# Variable-domain changes in an antibody Fv against a fish C-type lectin domain-containing protein

## Starting design

The target is a C-type lectin domain-containing protein from Percomorphaceae, a large group of spiny-rayed fishes; the chain used may be only one domain of it. The binder is an antibody Fv, with a heavy chain (HC) and a light chain (LC). Every structure and every statement about binding here comes from computation, not from experiment.

Target sequence: MSLCLMLFPVCPAGWKMFSCTCYLFSTKTDSWENGRQDCRDRGAELVTIDTVEKQEFISKTIKADNWIGLNDREKEGTWKWIDGTPLTVGYWRTGEPNNNGPGGEEDCVQIRSGVNAKESWNDVHCDNSLPWICAKKPQYLHEF

Starting design: VH: QVQLQQSGPELVRPGASVKMSCKASGYDITDSFMHWVKQRPGQALEWIGMIYPGEDFTTLNQKFRGKATLNVDKSSNTAYMQLSSLTSEDSAVYYCARQMGFDQYWGQGTTLTVSS VL: DIQMTQSPASLSASVGETVTITCRASENILGLLTWYQQKQGKSPQLLVYNANNLAEGVPSRFSGSGSGTQFSLKINSLQPEDFGGYFCQHIMFPLATFGGGTKLEVK

The two are predicted to dock like this:
């Protein structure tokens, strides 16, 4: 049980709550950068997956491959979450990241649907068209 | 549009058990607290307990421990309450209510009559 | 557990009067107090949340106040539709408890 439940957390309509974080699974597809901008327009960020619990929740929820908030665009081969969180454990598909996939550079990360949750990340071109996952902190009952 | 549709009235004998339902539409039942409330005719509202299905969290008023059991079927978006070892004191209207922050949505109530 | 003492249990008043209903909590509940109105045969409806915030669509003649352990619901210039039941509730995780209720009747 998450301790934040003691404060009666609230997510916006259409968002799902898990472990004190609100998640939006987009119904549209676009590039990584446009997905990121949509999250920021909503006061959120592309999702950071820093625990196995978040990874499992997301993996069970998605119906298609989705963008997550991880790339190596600042420095090739150095993967960073866009919210500044250090990458500690990655849930990469066997043999990933490989940055040599079809079409050249693969600088952004998807989480794949329908596979082993612990081996589901793949680096792909940031211009691919995928749905995305936004995350933000909830509001709490006392803040209203 | 959020709606809570409760199961129909129940007439049962003392000593039996009953299971009543609260079907949610317009939202995912795993995203909020679901409360259950008892009200005997002309009496105060009495809180039975709540469930947060997204984390399998359940809590009950001490008076209802061993009497009420709260469950959710996530695939049908439906909350359930089972009452056991029924007596005439269990005759009441039972409500389910969704709480999401300050937003509250109440079902129409299920009337339970326990009659020998 | 936190006990909620609501008073009066019954109140007679005329249209146009101003009435006040009170709730006392046995422990500090901060401002986490909710007021409901219940018409006979209907499910409760939210009036006030967090002690002093009116729910959407609630007329401004209703007001809530208080914090800590003492709370009040005030109804200015009673209207015919205001007669019915009123309940307070605390929502202090992991519990919620209702007060005993107030029946507001036309004199």
């Amino acid at each position: 049980m998450s301790l934040c439940l003691m404060l009666f957390p609230v997510c916006p309509a259409g968002w799902k709550m898990f472990s004190c974080t609100c998640y939006l699974f987009s119904t549209k597809t676009d590039s990584w950068e446009n997905g990121r901008q949509d999250c920021r327009d909503r006061g959120a960020e592309l999702v950071t997956i820093d625990t196995v619990e978040k990874q499992e929740f997301i993996s069970k929820t998605i119906k298609a491959d989705n963008w997550i908030g991880l790339n190596d665009r600042e420095k090739e081969g150095t993967w960073k979450w866009i919210d500044g969180t250090p990458l500690t454990v990655g849930y990469w598909r066997t043999g990933e990241p490989n940055n040599n996939g079809p079409g050249g550079e693969e600088d952004c990360v998807q989480i794949r649907s329908g596979v082993n949750a612990k081996e589901s990340w793949n680096d792909v071109h940031c211009d691919n068209s995928l749905p995305w996952i936004c995350a933000k902190k909830p509001q709490y009952l006392h803040e209203f | 549009q959020v709606q809570l549709q409760q199961s129909g009235p129940e007439l049962v004998r003392p000593g039996a058990s009953v299971k009543m339902s609260c079907k949610a539409s317009g939202y995912d039942i795993t995203d909020s607290f679901m409360h259950w409330v008892k009200q005997r005719p002309g009496q105060a509202l009495e809180w039975i307990g709540m469930i947060y299905p997204g984390e399998d969290f359940t809590t009950l008023n001490q008076k209802f421990r061993g009497k009420a059991t709260l469950n959710v079927d996530k695939s049908s978006n439906t909350a359930y309450m089972q009452l056991s070892s029924l007596t005439s004191e269990d005759s009441a209207v039972y409500y389910c209510a969704r709480q999401m922050g300050f937003d509250q949505y109440w079902g129409q109530g299920t009337t339970l009559t326990v009659s020998s | 557990d936190i006990q909620m003492t609501q008073s009066p249990a019954s109140l007679s008043a005329s249209v146009g009067e101003t009435v006040t209903i009170t709730c006392r909590a046995s422990e500090n509940i901060l401002g986490l107090l909710t007021w409901y109105q219940q018409k006979q045969g209907k499910s409760p409806q939210l009036l006030v949340y967090n002690a002093n915030n009116l729910a959407e669509g609630v007329p401004s003649r209703f007001s809530g106040s208080g914090s800590g352990t003492q709370f009040s619901l005030k109804i200015n210039s009673l209207q015919p539709e205001d007669f019915g039941g009123y309940f307070c509730q605390h929502i202090m995780f992991p519990l919620a408890t209702f007060g005993g209720g107030t029946k507001l009747e036309v004199k």

Residues are numbered sequentially along each chain as shown, not by an antibody scheme. The starting design does not settle into a placement on the target that the model trusts, so its contacts cannot be read. It serves as the first template. Each round changes the current template, and a change is carried forward only if the result is predicted to bind better.

## Round 1: HC E55N

Computed against the template, HC E55N is negative for binding, and the template stands. Position 55 lies in CDR-H2. The change replaces an acidic side chain with a neutral amide of similar shape. Neither version gives a trustworthy placement, so the reason can only be inferred: the negative charge may be useful here.

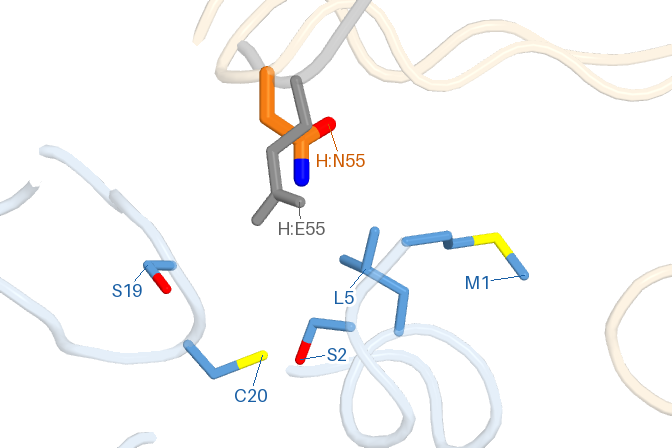
Close-up of HC E55N with target residues M1, S2, L5, S19 and C20; the old side chain is gray, the new one orange and the target's residues blue. Throughout, dashed lines are the polar contacts of just the one model drawn; the description keeps to bonds found in a majority of the models.

## Round 2: HC D31W

Once HC D31W is made, the interaction with the target is predicted to be undermined; the template is kept. Residue 31 is in CDR-H1, where a small acid gives way to a large, neutral aromatic. Bulk or lost charge could be at fault, but without a reliable pose on either side the contacts do not decide.

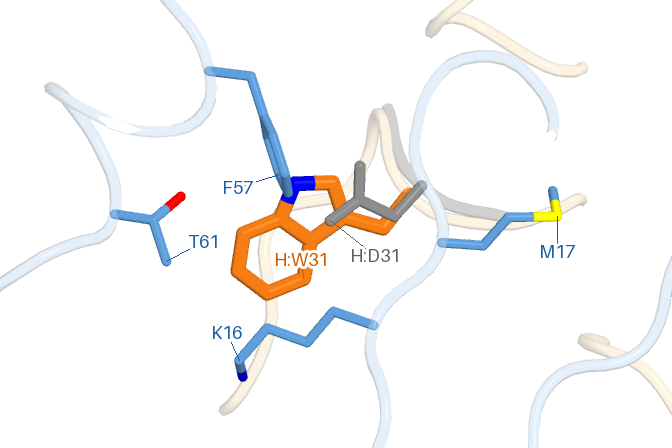
Close-up of HC D31W, the old binder laid onto the new pose, with target residues K16, M17, F57 and T61.

## Round 3: HC E55I

Affinity annotation for HC E55I: a predicted decline from the template, which is unchanged. This swap in CDR-H2 removes the charge and puts a branched, greasy side chain in its place. Again no contacts can be read, but the result fits the idea that a polar, acidic group suits position 55 better than a purely hydrophobic one.

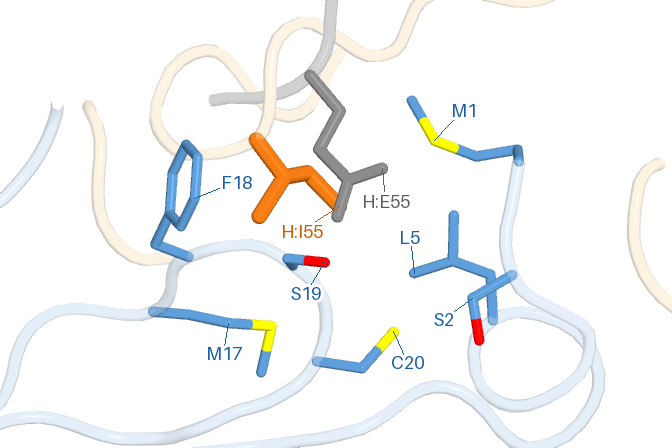
Close-up of HC E55I with target residues M1, S2, L5, M17, F18, S19 and C20.

## Round 4: HC E55D/M100A

Introducing HC E55D/M100A is predicted to lower binding, so neither change is retained. Aspartate keeps the charge at position 55 but is shorter; alanine strips most of the side chain from position 100 in CDR-H3. Lost reach at either site could matter. The two changes came together and the pose stays uncertain, so the cost cannot be divided between them.

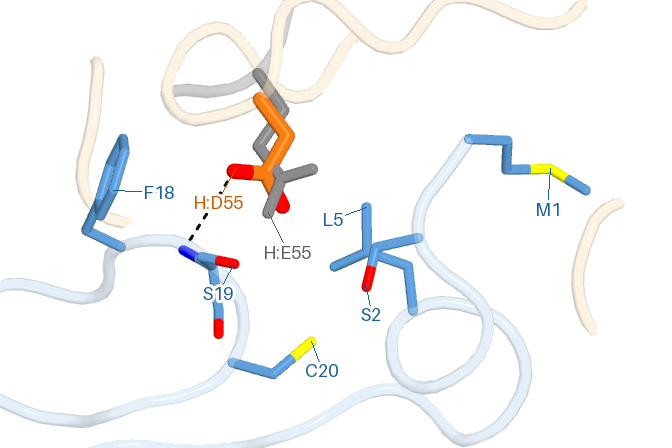
Close-up of HC E55D with target residues M1, S2, L5, F18, S19 and C20.

## Round 5: HC E55G

The complex formed by the target and the binder bearing HC E55G is likely looser than with the template, which remains in place. Glycine removes the side chain altogether, and with it any contact that the glutamate could make. That loss is a plausible reason, though the model offers no dependable interface to confirm it.

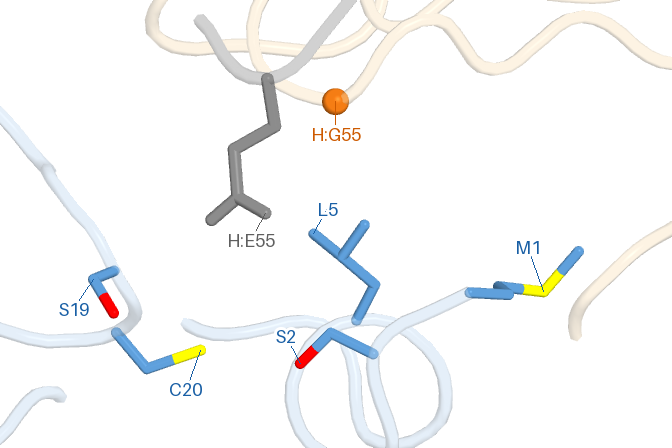
Close-up of HC E55G with target residues M1, S2, L5, S19 and C20.

## Round 6: HC Y52E/F102P, LC Y49K

Taken as a set, HC Y52E/F102P with LC Y49K appears in the model to disfavor binding, and the template holds. The changes fall in CDR-H2, CDR-H3 and the light-chain framework. All three remove an aromatic ring, and two bring in a charge. Losing that much aromatic surface may explain the decline, but no single change can be blamed.

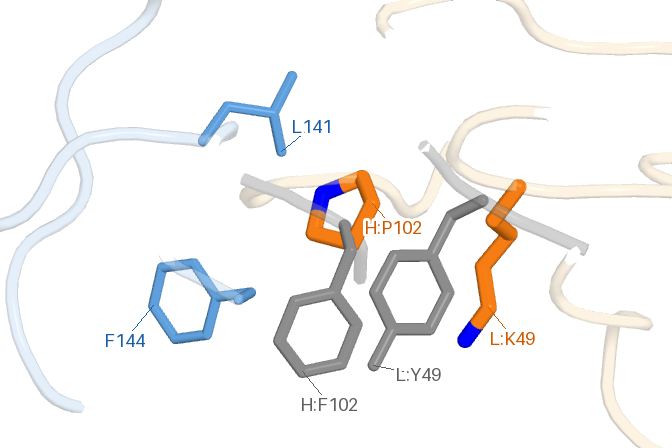
Close-up of HC F102P and LC Y49K with target residues L141 and F144.

## Round 7: HC Y52R

Computed against the template, HC Y52R is negative for binding and is not carried forward. Here position 52 of CDR-H2 is changed alone, from an aromatic tyrosine to a long, positively charged arginine. The interface is still unreadable, but the result suggests that this site prefers the ring to a charge.

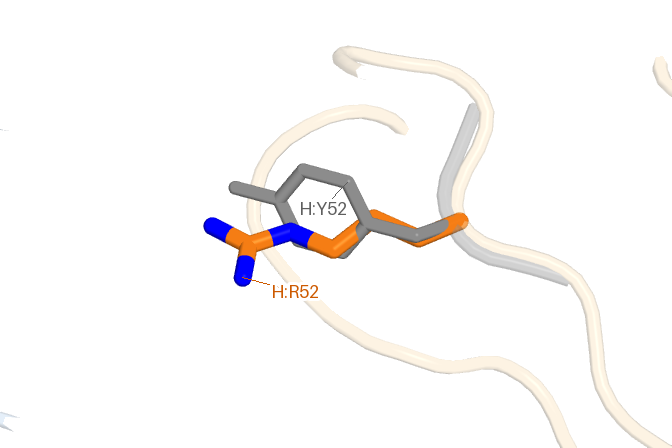
Close-up of HC Y52R, the old binder laid onto the new pose; no target residue is close enough to be drawn.

## Round 8: HC M100Y

Once HC M100Y is made, the interaction with the target is predicted to be strengthened, and the change enters the template. The methionine in CDR-H3 had no readable contacts. The tyrosine rests against target V10, and its side chain hydrogen-bonds to the backbone of target C11. A side chain with both a ring and a hydroxyl can do both jobs, which probably accounts for the gain.

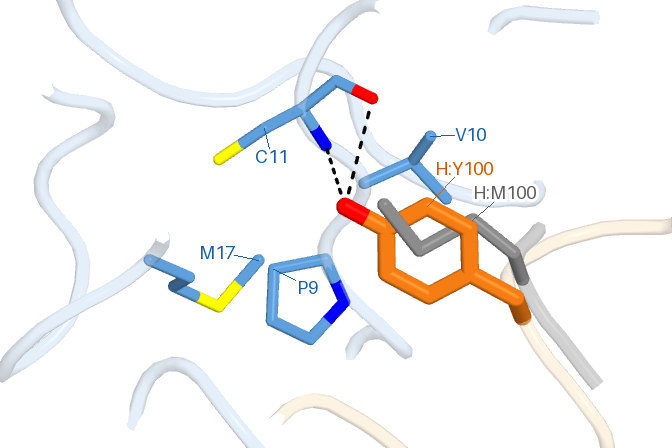
Close-up of HC M100Y with target residues P9, V10, C11 and M17.

## Round 9: HC F33Y, LC F93L

Affinity annotation for HC F33Y with LC F93L: a large predicted decline from the template, which stays as it was. In the template, HC F33 (CDR-H1) lies against target F8, while LC F93 (CDR-L3) covers target M1, L5, M6 and F8. With both changed, the model no longer commits to a placement. The contacts therefore cannot show which change does the harm.

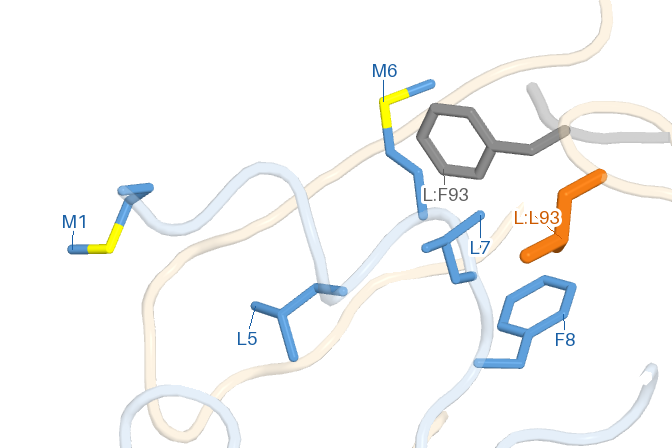
Close-up of LC F93L with target residues M1, L5, M6, L7 and F8.

## Round 10: HC Y100H, LC N53Y/F93V

Introducing HC Y100H with LC N53Y/F93V is predicted to lower binding; the template is retained. HC H100 keeps both of the tyrosine's contacts, with target V10 and the backbone of C11. LC V93 holds target M6 and F8 but gives up M1 and L5, as expected of a smaller side chain. LC N53 (CDR-L2) only grazed target F144, and Y53 makes no lasting contact. Elsewhere, HC E55 moves from target S2 to F18 and the backbone of S19, HC F57 gains L5, and LC N50 loses its hydrogen bond to the backbone of L141. The reduced cover from LC 93 may contribute, but the changes are not separated.

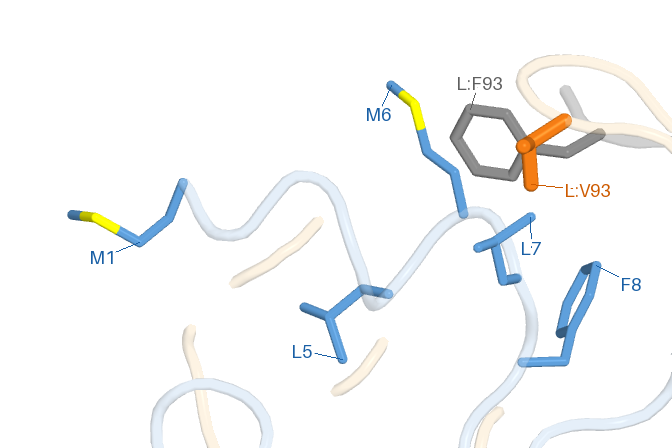
Close-up of LC F93V with target residues M1, L5, M6, L7 and F8.

## Round 11: HC S32A/F33Y, LC F93L

The complex formed by the target and the binder bearing HC S32A/F33Y with LC F93L is likely much tighter than with the template, and all three changes are carried forward. HC Y33 still lies against target F8 and adds a side-chain hydrogen bond to the backbone of L5. LC L93 keeps target M6 and F8 but loses M1 and L5. HC E55, HC F57 and LC N50 shift just as in round 10, so that shift alone does not guarantee a gain.

Round 9 had the same pair without HC S32A, so the alanine separates the two predictions. Yet residue 32 in CDR-H1 has no steady target contact before or after, and the contacts do not explain its effect.

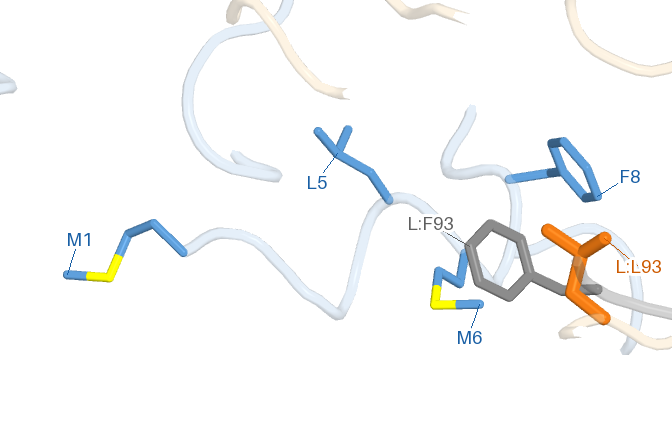
Close-up of LC F93L with target residues M1, L5, M6 and F8.

## Round 12: HC G101L, LC L32I

Taken together, HC G101L and LC L32I appear in the model to disfavor binding strongly, and the template is kept. HC G101 (CDR-H3) merely brushed target V10 and L141; leucine presses on V10, Q139 and Y140. LC I32 (CDR-L1) keeps target H142 but loses L141. The binder shifts: HC Y33 trades its hydrogen bond to the backbone of L5 for one to that of P9, while HC Y52 and E55 both leave L5. Added bulk at position 101 may push the binder out of place, although LC L32I could share the blame.

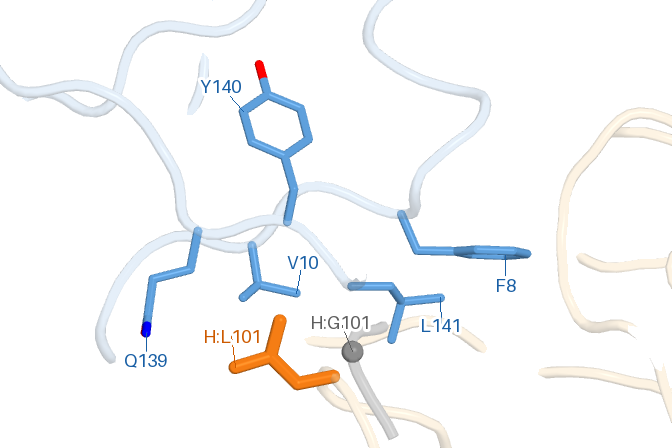
Close-up of HC G101L with target residues F8, V10, Q139, Y140 and L141.

## Round 13: HC T59V, LC L95P

Computed against the template, HC T59V with LC L95P is positive for binding, and both join the template. Neither position, one in CDR-H2 and the other in CDR-L3, has a steady target contact before or after. The differences are in neighboring residues: LC P94 now meets target M6 and F8, LC I91 reaches L141, and LC L93 lets go of F8. The extra nonpolar contact in CDR-L3 may help, but the pair is not separated.

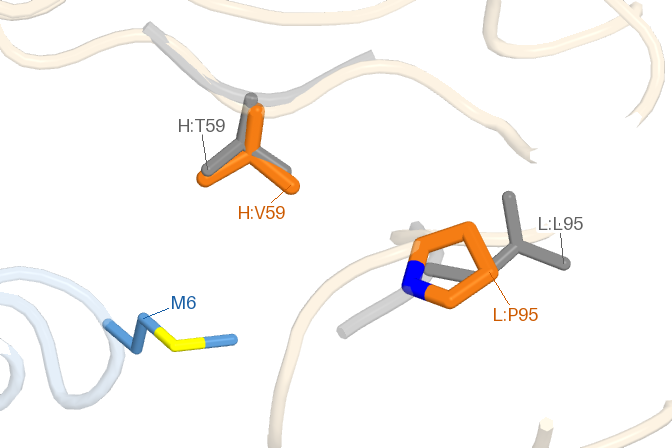
Close-up of HC T59V and LC L95P with target residue M6.

## Round 14: HC Y33R/Y52N, LC L32I

Once HC Y33R/Y52N and LC L32I are made, the interaction with the target is predicted to be severely undermined; the template stands. HC Y33 had target F8 and the backbone of L5, and HC Y52 had L5. In a different pose, HC R33 hydrogen-bonds to target Q139 and to the backbone of Y140 and L141, while HC N52 hydrogen-bonds to Q139. LC I32 again loses L141. The new polar bonds probably do not repay the lost aromatic packing.

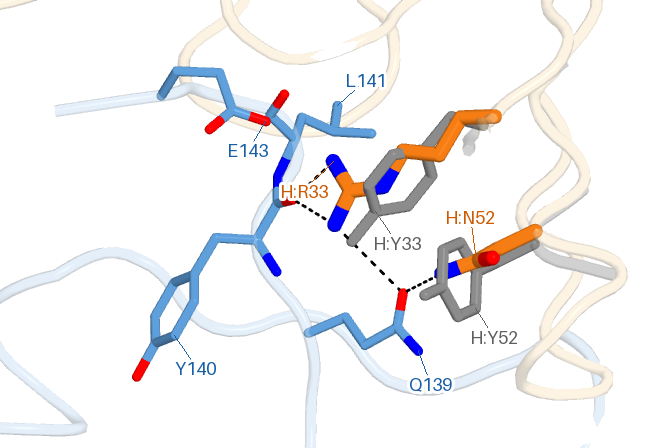
Close-up of HC Y33R and Y52N, the old binder laid onto the new pose, with target residues Q139, Y140, L141 and E143.

## Round 15: HC Y33R/M50S, LC L30F

Affinity annotation for HC Y33R/M50S with LC L30F: a large predicted decline from the template, which is unchanged. HC Y33 and HC M50 (CDR-H2) both lie against target F8, and LC L30 (CDR-L1) against H142. After the changes, no reliable placement remains. Putting a charge and a small polar group beside a phenylalanine is a likely cause, with the share of each change unknown.

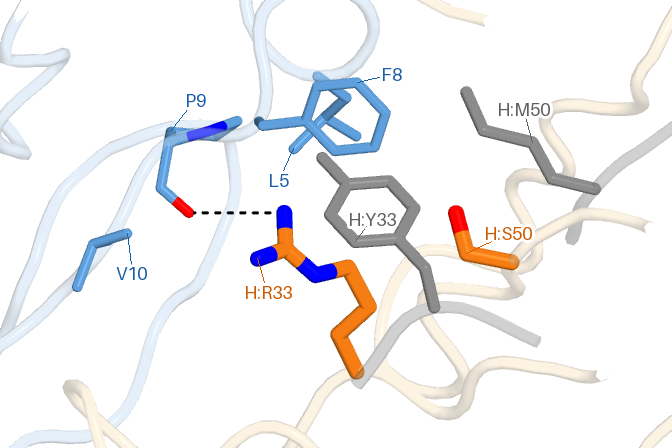
Close-up of HC Y33R and M50S with target residues L5, F8, P9 and V10.

## Round 16: HC F57L/Q99Y, LC L93K

Introducing HC F57L/Q99Y with LC L93K is predicted to lower binding greatly, and none of the three is kept. In the template, HC F57 (CDR-H2) covers target L5 and M6, HC Q99 (CDR-H3) sits on F8, and LC L93 touches M6. The model loses its confident placement once they change. A lysine charge facing methionine is a plausible problem, but the set does not isolate it.

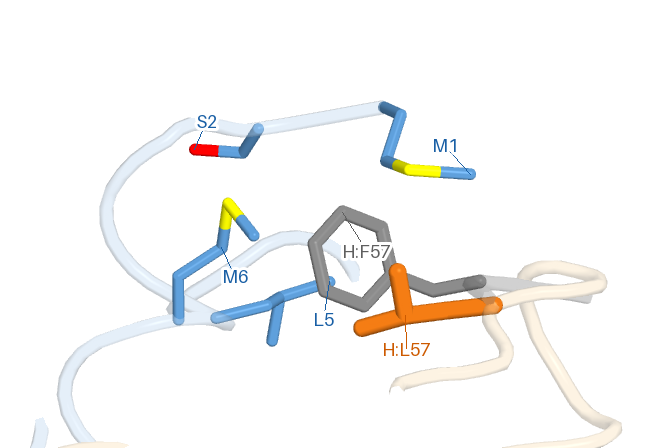
Close-up of HC F57L with target residues M1, S2, L5 and M6.

## Overall best design

The best design is the template set in round 13. It differs from the start by HC S32A/F33Y/T59V/M100Y and LC F93L/L95P. It is predicted to bind far better than the starting design, with an interface the model places confidently.

Final design: VH: QVQLQQSGPELVRPGASVKMSCKASGYDITDAYMHWVKQRPGQALEWIGMIYPGEDFTVLNQKFRGKATLNVDKSSNTAYMQLSSLTSEDSAVYYCARQYGFDQYWGQGTTLTVSS VL: DIQMTQSPASLSASVGETVTITCRASENILGLLTWYQQKQGKSPQLLVYNANNLAEGVPSRFSGSGSGTQFSLKINSLQPEDFGGYFCQHIMLPPATFGGGTKLEVK

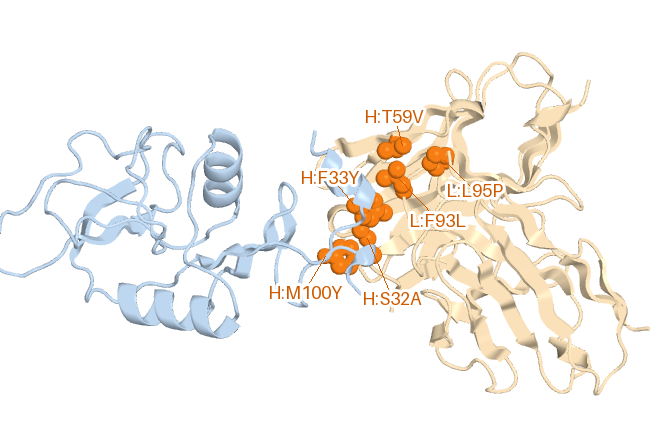
The whole final complex, with the target pale blue, the binder pale orange and the side chains that differ from the start shown as orange spheres.

## What this target wants from a binder

The predictions favor a largely nonpolar, aromatic-rich surface over target L5, M6, F8, V10 and L141, with a few well-placed hydrogen bonds to the target's backbone.

HC 100 carries the clearest lesson: tyrosine, tested alone, is favored over methionine, and it meets target V10, M17 and the backbone of C11. At HC 55, glutamate is the side chain to keep. It contacts target L5 and F18 and hydrogen-bonds to the backbone of S19; asparagine, isoleucine and glycine each score worse alone, and aspartate does so alongside another change.

Around target L5 and F8, HC Y33, Y52, M50, F57 and Q99 do most of the packing, helped by HC H35. Arginine at HC 52 is disfavored on its own. Arginine at HC 33 appears only in sets with large predicted losses, so the warning there is less certain. HC F102 covers target L141 and F144 and is best left aromatic.

On the light chain, L30, L32, I91, L93 and P94 call for nonpolar side chains against target M6, F8, L141 and H142. Isoleucine at LC 32 and lysine at LC 93 occur only in losing combinations, which argues for caution, not a firm rule.

Residues without contacts matter too. Alanine at HC 32 separates a large predicted gain from a large predicted loss for reasons the contacts do not show. What to avoid, then, is charge against the greasy patch, trimming of the aromatic residues and, more tentatively, bulk at HC G101.